Swapping residues in an antibody Fv against the RepA N-terminus

The target is the N-terminus of replication initiator protein A (RepA) from Enterocloster clostridioformis: MTDYMAIDTDLPPYFFFPWFLMDMDLTLTAKLTYALLLDRARLSQLNGWTDKAGRVYIIFPIEKIAEMLGKSMTTAKNVLAELETVGLIERRRQQFSKPNHIYVKLPDGQKFSHP

The starting Fv, with each chain numbered sequentially, is: VH: EVQLQQSGPELVQPGASVKISCKTSGYTFTDLAIHWVKQSHGKSLEWIGGIDPFIDFISYKQSFKDKATLTVDKSSSTAYMELNSLTSEDSAVYYCATRSFAYWGQGTLVTVSA VL: DILLTQSPAILSVSPGERVSFSCRASQSVDKTLHWFQQRINGSPRLLIEYVKRLQSGIPSRFSGSGSGTDFTLTINSVESEDIADYYCQQFEDGTATFGSGTKLEIK

The two are predicted to dock like this:
Amino acid sequence: MTDYMAIDTDLPPYFFFPWFLMDMDLTLTAKLTYALLLDRARLSQLNGWTDKAGRVYIIFPIEKIAEMLGKSMTTAKNVLAELETVGLIERRRQQFSKPNHIYVKLPDGQKFSHP
Amino acid sequence: EVQLQQSGPELVQPGASVKISCKTSGYTFTDLAIHWVKQSHGKSLEWIGGIDPFIDFISYKQSFKDKATLTVDKSSSTAYMELNSLTSEDSAVYYCATRSFAYWGQGTLVTVSA
Amino acid sequence: DILLTQSPAILSVSPGERVSFSCRASQSVDKTLHWFQQRINGSPRLLIEYVKRLQSGIPSRFSGSGSGTDFTLTINSVESEDIADYYCQQFEDGTATFGSGTKLEIK
Repeated sequence: MTDYMAIDTDLPPYFFFPWFLMDMDLTLTAKLTYALLLDRARLSQLNGWTDKAGRVYIIFPIEKIAEMLGKSMTTAKNVLAELETVGLIERRRQQFSKPNHIYVKLPDGQKFSHP
Repeated sequence: EVQLQQSGPELVQPGASVKISCKTSGYTFTDLAIHWVKQSHGKSLEWIGGIDPFIDFISYKQSFKDKATLTVDKSSSTAYMELNSLTSEDSAVYYCATRSFAYWGQGTLVTVSA
Repeated sequence: DILLTQSPAILSVSPGERVSFSCRASQSVDKTLHWFQQRINGSPRLLIEYVKRLQSGIPSRFSGSGSGTDFTLTINSVESEDIADYYCQQFEDGTATFGSGTKLEIK
């Protein structure tokens, strides 16, 4: 069921899609995935999921990424590899078979102004 | 605003179990992890564990691994902590907290008496 | 696990005095050290996160400093409403440890 956007319509939940992604040579699925990972990193800031240097990390199972994209596990893995290759994420293996941490990275000097 | 409302005081027998609730409001429940903290009378705060309701990830302090069980009910935006095999050492006020401990519940007094 | 030792256990000062609370970590901590206030019969209240970042709504008379293993919470002019227990906390990788606490008394 749909309705027109009107003067008094509250926007549904949303997340930021950084403008710099529009200029990058990435698949559309990789751009969307990066924005989703960035949103989870923002929540990691609020939850205090940080390493000793104060860098935030996320734990985002590949199965959940694939589900949110409506794509296969193979597609999700390939997209994460694409993002890591261009330097927009870094994955770090944890000791003792713990889940990997994903660090979301931004281009130098890029900031998100937000209240 | 973020609010955490805990269930009321419990008076229980040794050996019993108790389940404390922490109902959240003012935010999307799966956005923030919930932590549990014990405070015995006149003593410091002691972290018990935390649960991330987005990925259902649970972390416990080692000393509480066999004592506490953390769960969530996403449909009611409520976190739970169950304490089993209660002894007098478990008598304390128990808190839930969220957003890196920026928001706290009012506390739940658990008294274990013979 | 990291151990946080706070000293002294009790501080007794007059209104308007400057007071400092000490927290020593058993191993070096970079930025993940935080401070809490707990008034009698109240829940803990976050004052300062990441060593020196003052929380919204906390009076500017509170400040934090330190690095490595030695951290300090300072109240530059104590008021009667500051009567409370004060705790440091280390929170990293989803796990937390609280310090032993320091009770502030006002003469």

All structures and effects on binding described here are predicted by computation, and none has been measured.

What happens when the starting design, our first template, takes the swap VL F91Y? The mutant ranks about the same. The phenylalanine rests on target G48, while the tyrosine lies against target N47 and hydrogen bonds to its backbone. The added hydroxyl seems to trade one contact for another with no net benefit, so the template keeps phenylalanine.

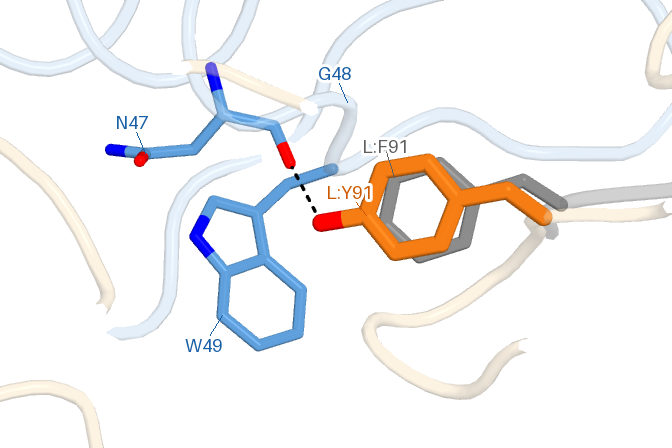
VL F91Y, with the old side chain in gray, the new one in orange and target N47, G48 and W49 in blue. Here and below, any dashes link polar atoms that lie close in one sampled model; the text follows the consensus of the predictions, so the two can differ.

How does VL D30E fare? It scores above the template. The aspartate only grazes target K52 and A53, whereas glutamate, longer by a methylene, packs against K52. The extra reach probably lets an acidic side chain settle beside the lysine. Elsewhere, VH F54 gains contact with target M68, VH S100 with target N47, and VL F91 with target W49. This mutant becomes the template.

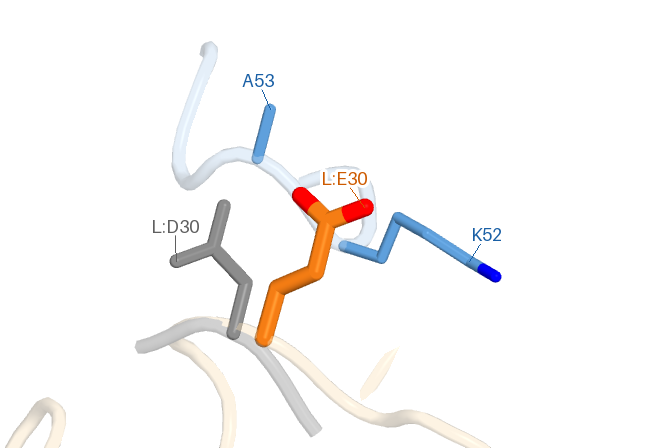
VL D30E beside target K52 and A53.

What does VH R99L do? It ranks far lower and is dropped. The arginine lies against target L46, so leucine might look like a natural hydrophobic partner, but the mutant cannot be placed on the target with confidence. Arginine's length or charge may help organize CDR-H3, though there are no reliable new contacts to confirm that.

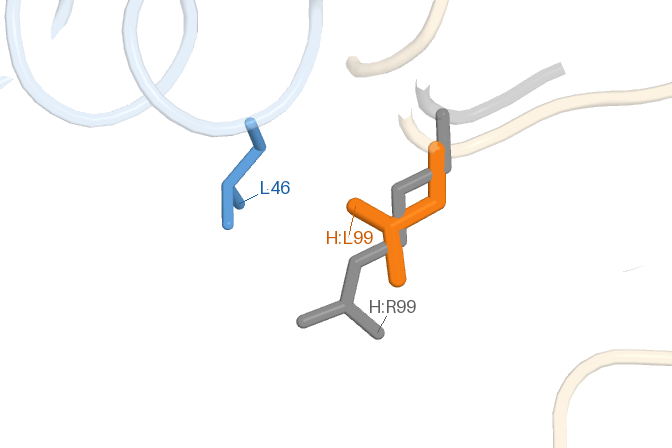
VH R99L with target L46.

Where does VL G94E land? Above the template, with an expected gain in affinity. This CDR-L3 glycine hardly reaches target W49 and Y57. Glutamate packs against both and against target I59, hydrogen bonds to target Y57 and H101, and also bonds to Y57 through its backbone. It appears to suit a mixed surface, offering methylenes to the hydrophobic parts and a carboxylate to the polar groups. The swap is carried forward.

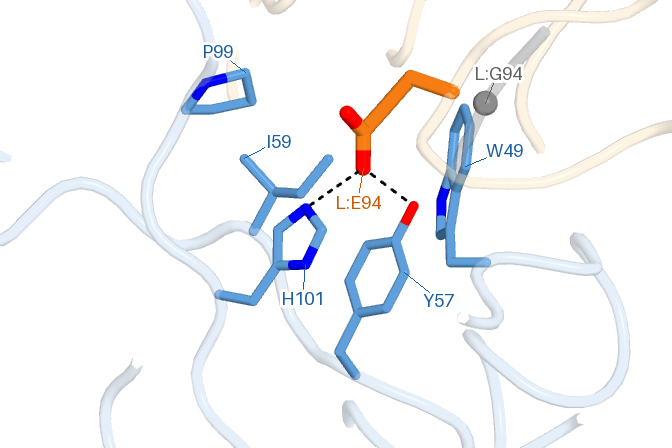
VL G94E among target W49, Y57, I59, P99 and H101.

What about VH S100I, in CDR-H3? This swap is expected to reduce affinity sharply. Serine sits against target N47, and isoleucine spreads across target L46, N47 and G48. Meanwhile, the backbone hydrogen bond between VL D93 and target T50 disappears. A bulky, branched side chain may shift the Fv enough to cost more than its broader packing returns. Serine stays.

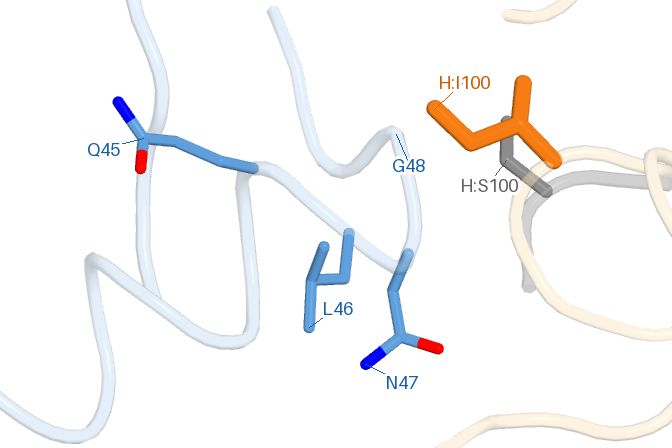
VH S100I next to target Q45, L46, N47 and G48.

Does VH F57Y change the ranking? The mutant comes out roughly level with the template. Either ring packs against target I59 and P99, and the tyrosine hydroxyl finds no hydrogen bond to the target. The shared ring seems to be what this patch uses, and the template is unchanged.

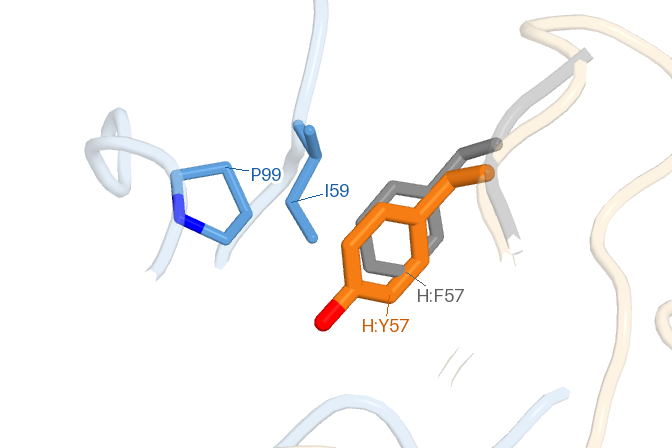
VH F57Y with target I59 and P99.

What comes of reversing a charge with VL E92K? The mutant scores below the template. Glutamate rests against target K52, but lysine only brushes that residue and target T50. Repulsion between the lysines is a plausible reason for the looser contact, and the glutamate is retained.

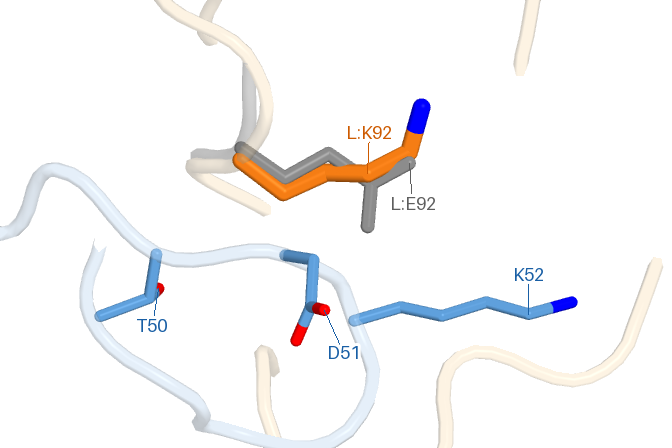
VL E92K near target T50, D51 and K52.

How does VH D52N, which turns an acid into an amide, compare? It ranks lower and is set aside. Aspartate makes only glancing contact with target R40 and W49, while asparagine packs against W49. VH F54 also picks up target K64, but VL F91 and VL E94 both lose W49, and VL K31 loses target A53. The cost may come from those VL losses, or from removing a negative charge near R40.

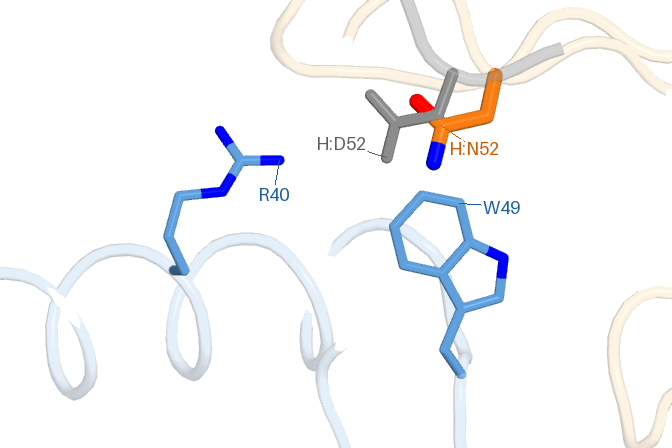
VH D52N with target R40 and W49.

And VL D93V, in the middle of CDR-L3? Its score falls far below the template's. The aspartate's backbone hydrogen bonds to the backbone of target T50 and to target Y57, whereas valine merely leans on Y57. VH D52 and VH S100 gain contacts, but VH A33 and VL F91 come away from target W49, and VL K31 from target A53. Since the lost bonds belong to the main chain, aspartate may support a loop shape that branched valine disfavors. The template keeps it.

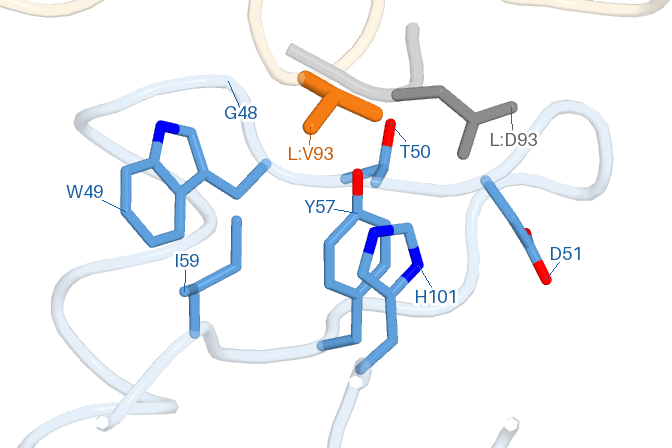
VL D93V amid target G48, W49, T50, D51, Y57, I59 and H101.

What is the effect of lengthening another acid, with VH D56E? Predicted affinity is about unchanged. The aspartate forms a salt bridge with target K64, and the glutamate has no lasting contact with the target. That suggests this bridge contributes little, as is often true of charge pairs exposed to water. The swap is not adopted.

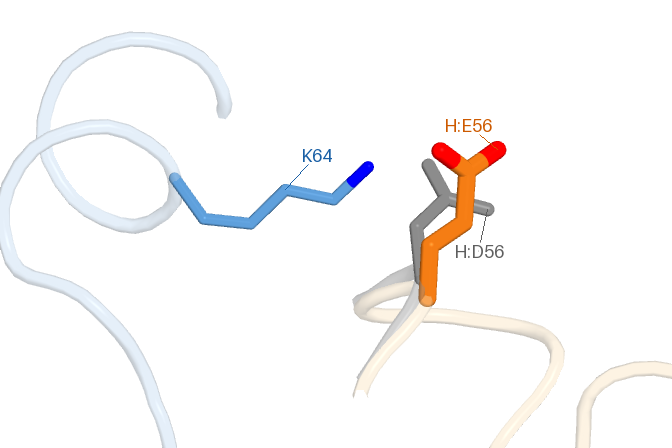
VH D56E and target K64.

How do VH A33I, VH A102L and VL F91A perform together? The combination ranks lower, leaving the template as it is. VH I33 keeps alanine's backbone hydrogen bond to target N47 and its contact with target W49, and adds packing against N47. VH position 102 has no stable target contact in either form. At VL 91, alanine gives up the ring's contacts with target G48 and W49.

Further off, VH D52 gains a salt bridge to target R40, and both it and VH F57 meet W49, but VL D93 loses its backbone bond to target T50. The missing ring is a reasonable suspect, although this mutant cannot separate the three swaps.

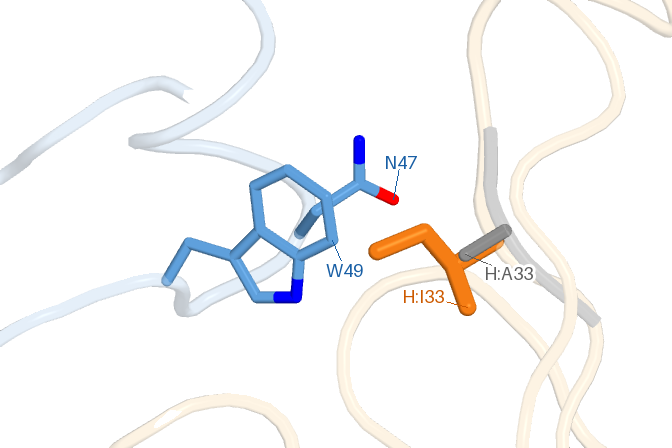
VH A33I, one of the three swaps, with target N47 and W49.

What follows from VH F54P, in CDR-H2? A large loss of affinity is expected. Phenylalanine packs against target R40 and F60, while proline scarcely reaches R40. A new salt bridge from VH D52 to R40 does not make up the difference. An aromatic ring suits both arginine and phenylalanine neighbors, and proline may distort the loop as well as removing that surface. The swap is discarded.

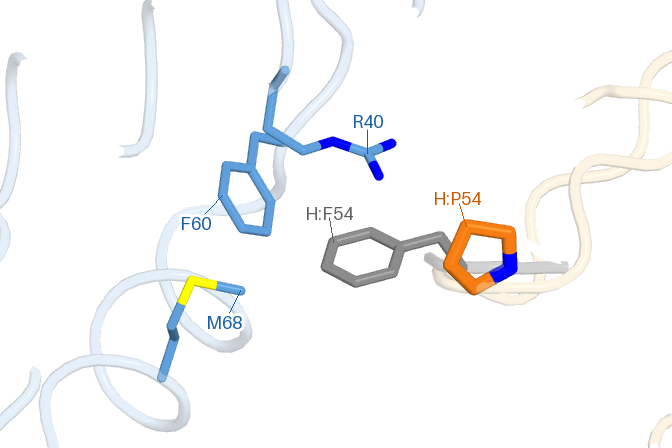
VH F54P facing target R40, F60 and M68.

What if VH A33I comes with VL V51I and VL L54S? This mutant ranks higher, and all three swaps enter the template. Isoleucine again preserves alanine's contacts and adds packing against target N47. Neither CDR-L2 position holds a steady contact with the target, before or after. VH D52 and VH F57 gain target W49 and VH F54 gains target K64, while VL F91 loses W49 and VL D93 loses its backbone bond to target Y57.

Fuller packing around N47 and W49 is a tempting explanation, and this time the bond from VL D93 to target T50 survives. Still, VH A33I is never tested alone, and the VL swaps could act indirectly.

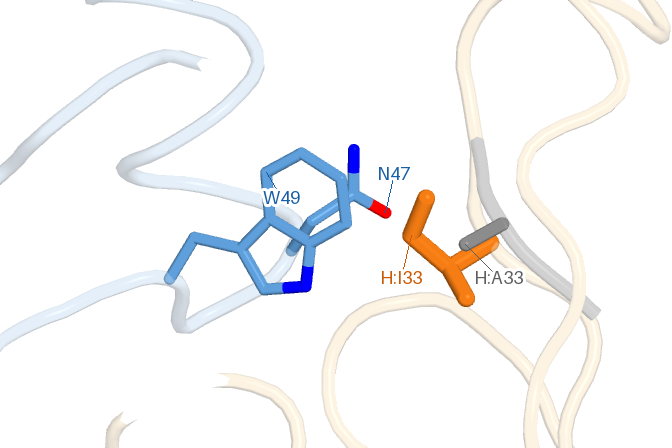
VH A33I shown against target N47 and W49.

Where does the combination of VH D31A, VL F91G and VL E94Q rank? Far below the template, so none of it is kept. In the template, VH D31 touches target L43 and bonds through its backbone to target N47, VL F91 covers target G48, and VL E94 engages target W49, Y57, I59 and H101. The mutant yields no trustworthy binding arrangement to compare. Disturbing several sites at once may be too much, but no single swap can be blamed.

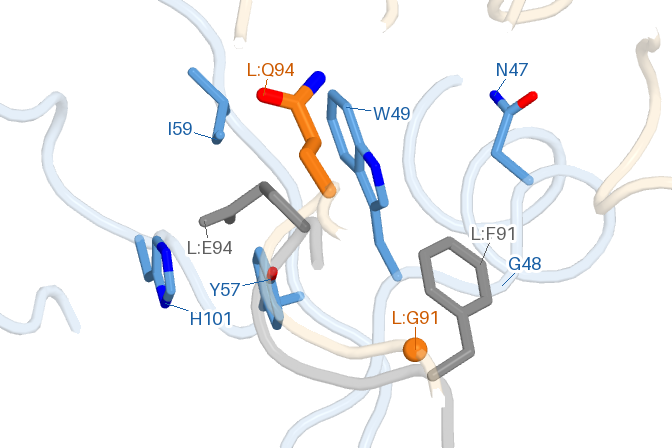
VL E94Q and VL F91G with target N47, G48, W49, Y57, I59 and H101.

How does the design respond to VL K31R? It scores about the same. Lysine and arginine both make a backbone-to-backbone hydrogen bond with target K52 and pack against target A53. Either long, basic side chain seems compatible with those contacts, and lysine remains in place.

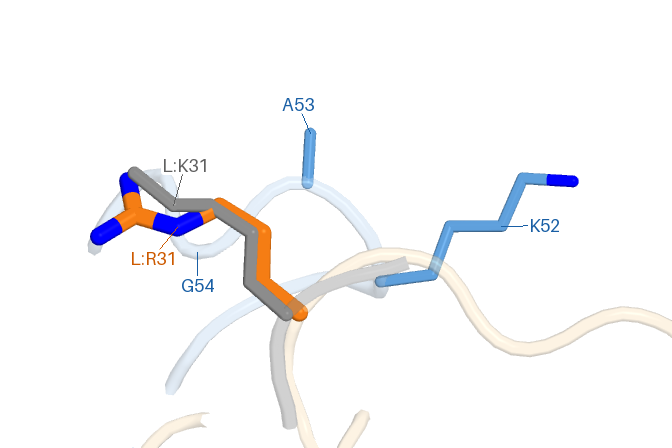
VL K31R alongside target K52, A53 and G54.

The best design overall carries VH A33I with VL D30E, V51I, L54S and G94E. It ranks far above the starting Fv, and its interface is predicted with confidence: VH: EVQLQQSGPELVQPGASVKISCKTSGYTFTDLIIHWVKQSHGKSLEWIGGIDPFIDFISYKQSFKDKATLTVDKSSSTAYMELNSLTSEDSAVYYCATRSFAYWGQGTLVTVSA VL: DILLTQSPAILSVSPGERVSFSCRASQSVEKTLHWFQQRINGSPRLLIEYIKRSQSGIPSRFSGSGSGTDFTLTINSVESEDIADYYCQQFEDETATFGSGTKLEIK

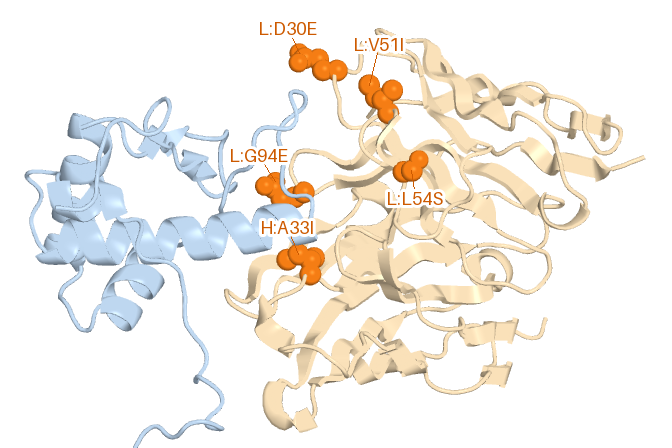
The final complex, with the target in pale blue, the Fv in pale orange and side chains that differ from the start as orange spheres.

For this target, the predictions favor a binder that grips the stretch from L46 to A53 with both chains and reaches the neighboring patch around target Y57 and I59. On VL, that means glutamate at 94 for combined packing and hydrogen bonding, and glutamates at 30 and 92 beside target K52. Aspartate is favored at VL 93, whose backbone pairs with target T50, and every mutant modelled as losing that bond ranks lower. VL 91 accepts either phenylalanine or tyrosine, while both combinations that remove its ring fare worse.

On VH, the predictions favor phenylalanine at 54 against target R40 and F60, aspartate at 52, an aromatic ring at 57, arginine at 99 and a small serine at 100. Isoleucine at VH 33 fits against target N47 and W49, though its support comes only from a combination. The swaps to avoid are lysine at VL 92, branched hydrophobic residues at VL 93 or VH 100, asparagine at VH 52, proline at VH 54 and leucine at VH 99. Added packing appears to help only when the surrounding loops can keep their own hold on the target.